A minibinder against plasmid maintenance system killer

The surface this binder covers on plasmid maintenance system killer is mostly the face of a helix and the stretch of chain that follows it. Its middle is hydrophobic, made of alanines, a methionine, a valine and a proline, with basic side chains at one end and acidic ones at the other. The binder has 63 residues and lays two helices, rich in aromatic side chains, across this patch.

Target sequence: MIQSFRHKGLRKFFESGSAAGIQPHHSKRLRMLLAALDTALSIEDMNVPGFRLHPLKGSERGRWSVWINGNCRLTFTFKDGHAYVLDYEDYH

Starting binder: MSRFKRFRRFRRAFRLFIRLYRRLGGRDARELFALLELLFQADDDKDFDDRFDQFLDFVRRFQ

This is the structural model for those sequences.
Amino acid sequence: MIQSFRHKGLRKFFESGSAAGIQPHHSKRLRMLLAALDTALSIEDMNVPGFRLHPLKGSERGRWSVWINGNCRLTFTFKDGHAYVLDYEDYH
Amino acid sequence: MSRFKRFRRFRRAFRLFIRLYRRLGGRDARELFALLELLFQADDDKDFDDRFDQFLDFVRRFQ
């Protein structure tokens, strides 16, 4: 289950559905990724076609990334069936 | 349909998907994934309900 967020706009979107803090055209994709992440029992459950699941390196070691659109990613820590410190990042 | 009810149905759909997708091969796995994608692309509650029923009908063939 999703337990915590780094990104406040993403948290508001997950909790209330308000798109005020995200790019509105990402809403459908983010709903899919958040539903999957809230359901996942292991990180392998996030290995879905088109998600481009991969581990992060360096200072982000221990975190995972899935693809939203363009250069935008959903990142998180995953441990014991729970997701933590969700972030919504634009990688230019 | 409320946003909370739709999100709960998304979670249910994804749970069914991960249980079944790994058991299916070829054409059936591709069709299951296509139905899941269509569900997440729904524009309104009626479109969502129609696609969710199609997804469930497909899943039921293998239960």

All structures and binding effects here are predicted by a model, and none is an experimental result. Each mutant is made from the template, meaning the best design so far, and is compared with it. A mutation is carried forward only where stated.

F14E, in the binder's first helix, is predicted to impair binding severely. The binder's Phe14 rests against target Ala36, Thr39 and Val48, and with glutamate there the model finds no reliable placement for the binder. The likely cause is the cost of burying a carboxylate on a largely nonpolar surface.

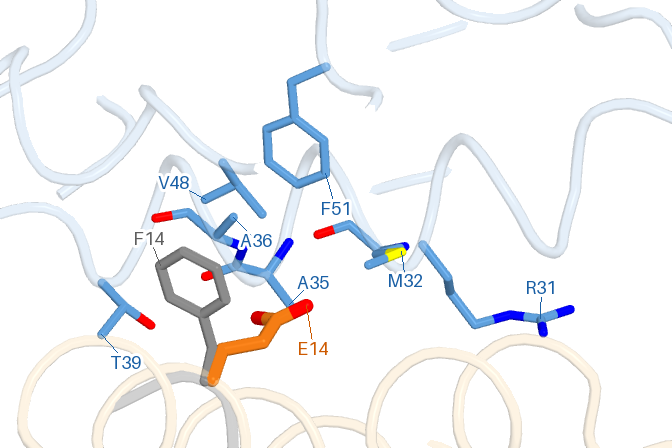
F14E laid onto the template's pose near target Ala36, Thr39 and Val48, with the old side chain gray, the new one orange and target residues blue. Throughout, dashed lines are the polar contacts of just the one model drawn; the text counts only contacts that most of the models share.

R22K leaves predicted binding about the same. The binder's Arg22 forms a salt bridge with target Asp45 and a hydrogen bond to the backbone of Glu44, whereas lysine makes no lasting contact. These polar links apparently contribute little.

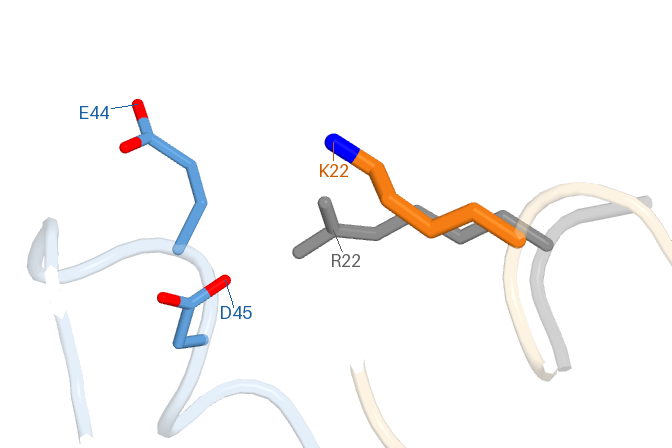
R22K beside target Glu44 and Asp45.

With A42R, in the loop after the second helix, the modelled interface deteriorates sharply. The binder's Ala42 only grazes target Lys28, and the mutant has no dependable bound pose. The contacts do not explain this, though a long cation may be unwelcome at the basic end of the site.

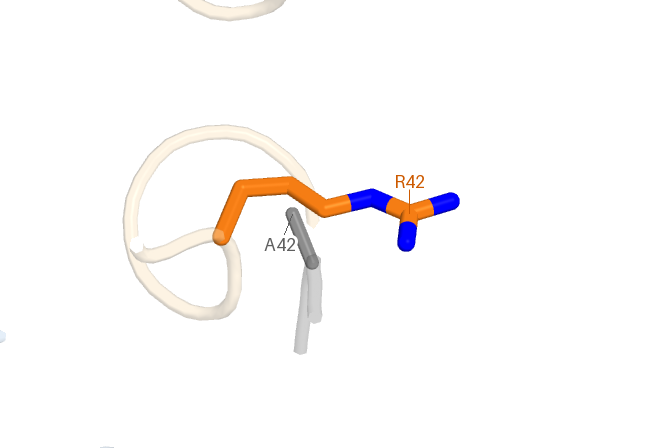
A42R, with no target residue near enough to be drawn.

F14W is expected to enhance affinity. Tryptophan keeps the phenylalanine's contacts with target Ala36, Thr39 and Val48 and also reaches Met32, Ala35 and Phe51. Some neighboring contacts go, including binder Phe17 on target Val48, but the broader indole seems to compensate by covering more of the hydrophobic center. This mutant becomes the template.

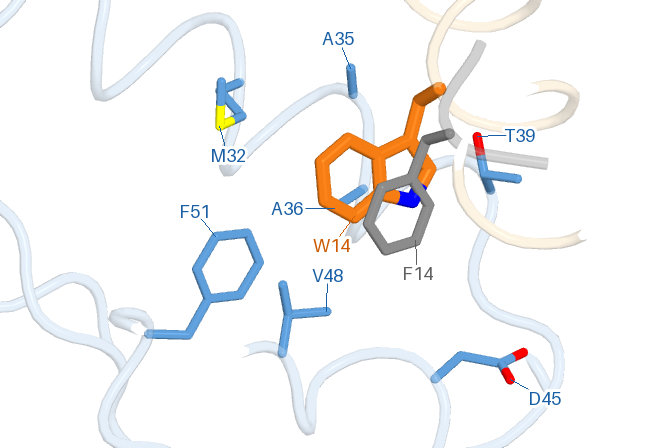
F14W among target Met32, Ala35, Ala36, Thr39, Val48 and Phe51.

The I18V mutant is much less likely to bind, by the model. The binder's Ile18 just brushes target Val48, and valine just brushes Asp45, so direct contacts explain little. The effect may be indirect, since binder Trp14 comes away from target Ala35 and Thr39, and binder Arg15 also leaves Thr39.

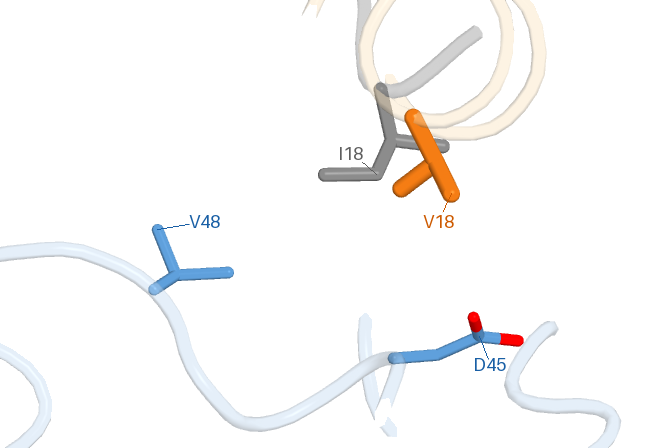
I18V near target Asp45 and Val48.

Y21V is expected to reduce affinity greatly. The binder's Tyr21 lies against target Pro49, and with valine the model cannot place the binder with confidence. Aromatic rings stack well on proline, and a short branched side chain probably cannot span the gap.

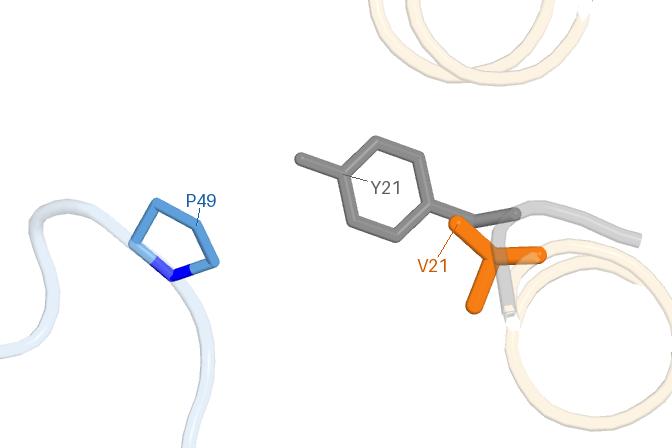
Y21V next to target Pro49.

In the second helix, F33E is predicted to impair binding. In this template the binder's Phe33 lightly touches target Met32 and Pro49. Glutamate keeps only the slight contact with Pro49, and binder Trp14 loses target Ala35. Charge seems poorly tolerated even at the margin of the hydrophobic patch.

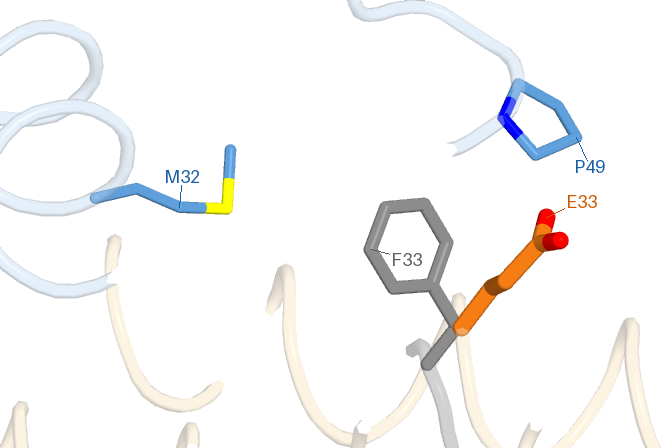
F33E with target Met32 and Pro49.

With R3H, the modelled interface improves greatly. The binder's Arg3 hardly reaches target Glu15, but histidine settles against the target's Phe14, Ser16 and Gly17 and hydrogen-bonds to the backbone of Phe14 and Gly17. A target helix ends here, and helix ends leave backbone groups free, which plausibly suits a polar ring. His3 joins Trp14 in the template.

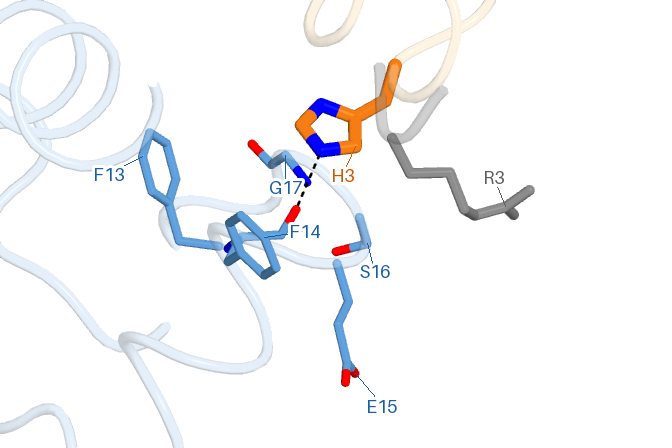
R3H near target Phe14, Ser16 and Gly17, with the old binder laid onto the new pose.

H3N makes the design far less likely to bind, by the model. Asparagine retains the hydrogen bond and packing at target Gly17 but gives up the target's Phe14 and Ser16. A small amide apparently cannot replace the surface of a ring.

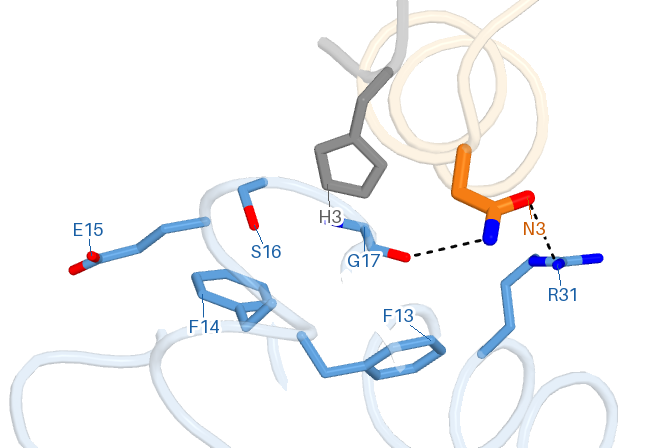
H3N beside target residues Phe13 through Gly17.

H3Y makes no appreciable difference to expected affinity. Tyrosine hydrogen-bonds to the target backbone at Phe13 and Phe14, where histidine uses Phe14 and Gly17, and it lies along Phe14 through Gly17. This suggests that the position needs a ring able to form hydrogen bonds, with some freedom in its partners. The template keeps His3.

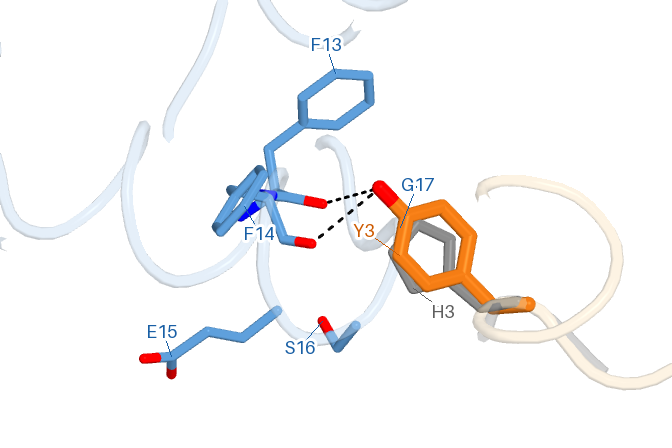
H3Y beside target residues Phe13 through Gly17.

E37L is also predicted to be roughly neutral for binding. Leucine sits against target Met32, which the binder's Glu37 only skims, while binder Phe17 loses target Val48. The gain and the loss may cancel.

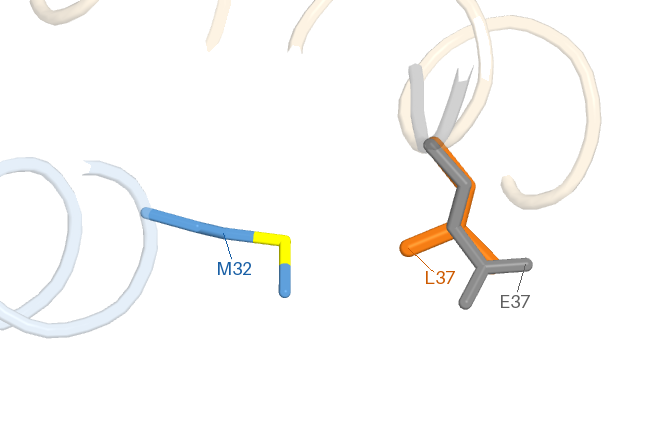
E37L next to target Met32.

F7L causes the modelled interface to deteriorate badly. The binder's Phe7 spans the target's Phe14, Leu34 and Ala35, linking two target helices, whereas leucine reaches only Phe14. Binder Arg6 also comes close to the like charge of target Arg31. Hydrophobicity alone seems insufficient without the reach of the ring.

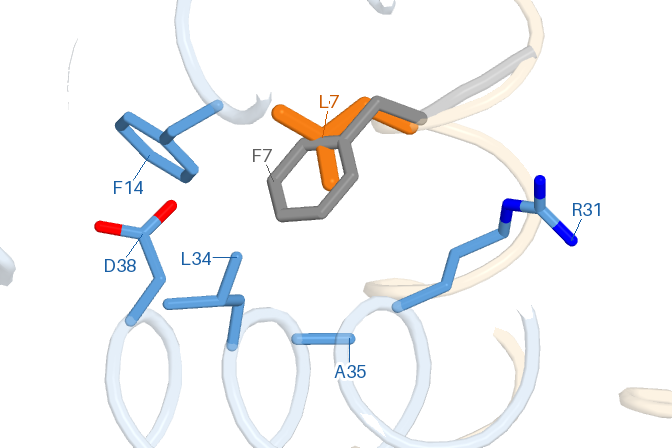
F7L among target Phe14, Arg31, Leu34 and Ala35.

R11A is predicted to improve binding. The binder's Arg11 leans on target Ala35 and forms a salt bridge with Asp38, while alanine makes only glancing contact with Ala35 and Thr39. In exchange, binder Phe7 now meets target Asp38, and binder Phe33 meets target Pro49. Perhaps the small side chain lets these rings seat better, which outweighs the ion pair. Ala11 is carried forward.

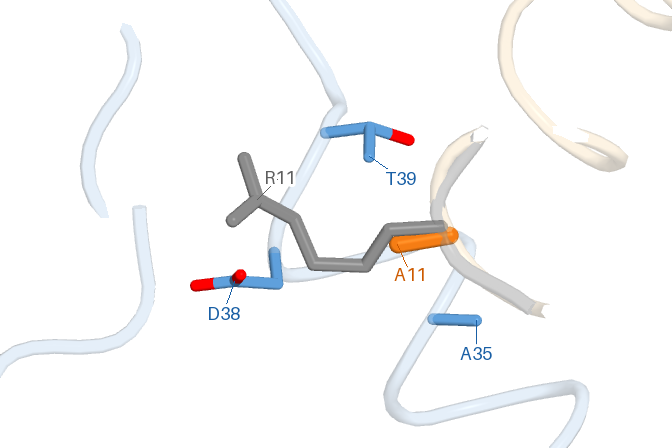
R11A facing target Ala35, Asp38 and Thr39.

A large drop in affinity is expected from F40L. The binder's Phe40 covers target Arg31, Met32 and Ala35, and its backbone hydrogen-bonds to Arg31. Leucine shifts toward target Lys28, losing Ala35 and that bond. The first helix is disturbed too, with Phe10 changing partners and Trp14 and Phe17 losing contacts, so this ring may help position both helices.

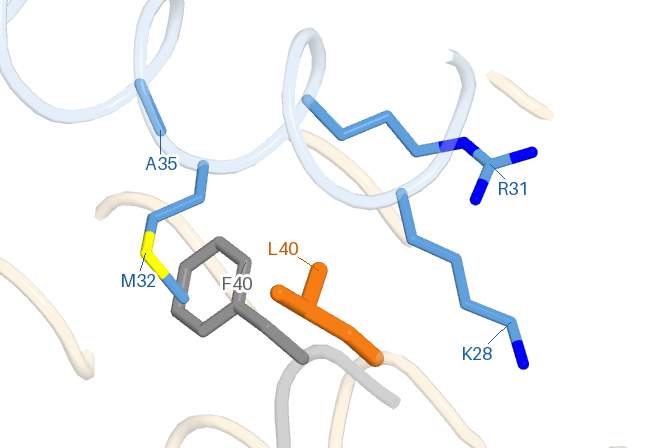
F40L among target Lys28, Arg31, Met32 and Ala35.

W14F, which restores the starting residue, is predicted to impair binding strongly. Phenylalanine picks up target Thr39 but lacks the indole's contacts with Met32, Ala35 and Phe51, and binder Phe40 loses its hold on target Arg31. This supports the idea that the larger ring fits the center better.

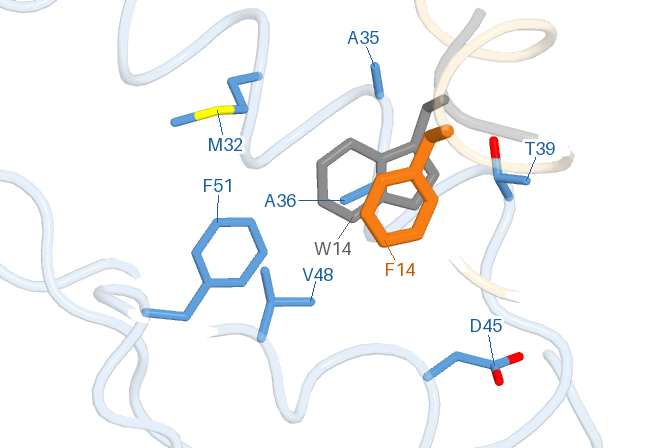
W14F among target Met32, Ala35, Ala36, Thr39, Val48 and Phe51.

With F10Y, the modelled interface is about as good as before. Either ring lies against target Arg31, and the hydroxyl finds no evident partner. Elsewhere, binder His3 gains contact with target Glu15, and binder Phe40 loses its backbone hydrogen bond.

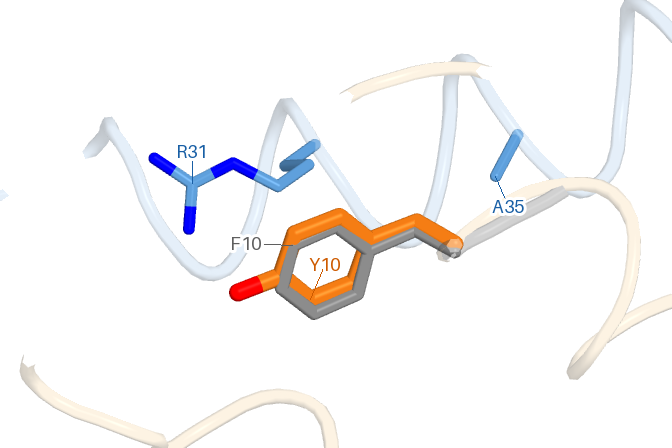
F10Y near target Arg31 and Ala35.

By the model, the D43Y mutant is far less likely to bind. The binder's loop residue Asp43 forms a salt bridge with target Lys28, which tyrosine trades for packing against Arg31. Binder Phe10 and Ala11 gain target Ala35, but binder Phe17, Ile18 and Tyr21 lose target Val48, Asp45 and Pro49, respectively. The binder appears to tilt, lifting away from the opposite end of the site.

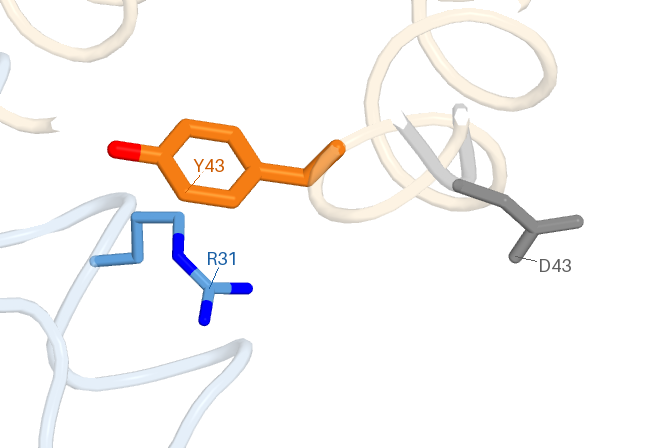
D43Y beside target Arg31, with the old binder laid onto the new pose.

The best design overall is R3H/R11A/F14W. It is predicted to bind far better than the starting binder, and its interface is modelled with confidence.

Final binder: MSHFKRFRRFARAWRLFIRLYRRLGGRDARELFALLELLFQADDDKDFDDRFDQFLDFVRRFQ

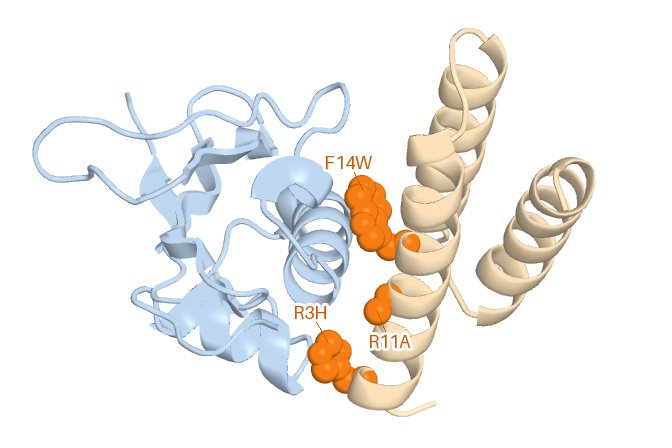
The whole final complex, with the target pale blue, the binder pale orange and the side chains of R3H/R11A/F14W as orange spheres.

On this target, the predictions favor broad aromatic side chains over the hydrophobic center. On the binder, that means tryptophan at 14 for the surface between target Met32 and Phe51, phenylalanines at 7 and 40 around target Ala35, and Tyr21 and Phe33 at target Pro49. Binder position 3 does best with a hydrogen-bonding ring, histidine or tyrosine, against the backbone around the target's Phe14. Alanine is preferred to arginine at binder positions 11 and 42, isoleucine to valine at 18, and aspartate to tyrosine at 43, opposite target Lys28.

The predictions disfavor shrinking the rings at binder positions 3, 7, 14, 21 and 40, or putting a negative charge at 14 or 33. Positions 10, 22 and 37 tolerate the substitutions tried. Salt bridges need to be judged individually: in the model, the one made by binder Asp43 looks worth keeping, that of Arg22 is dispensable, and that of Arg11 is better given up for a small side chain.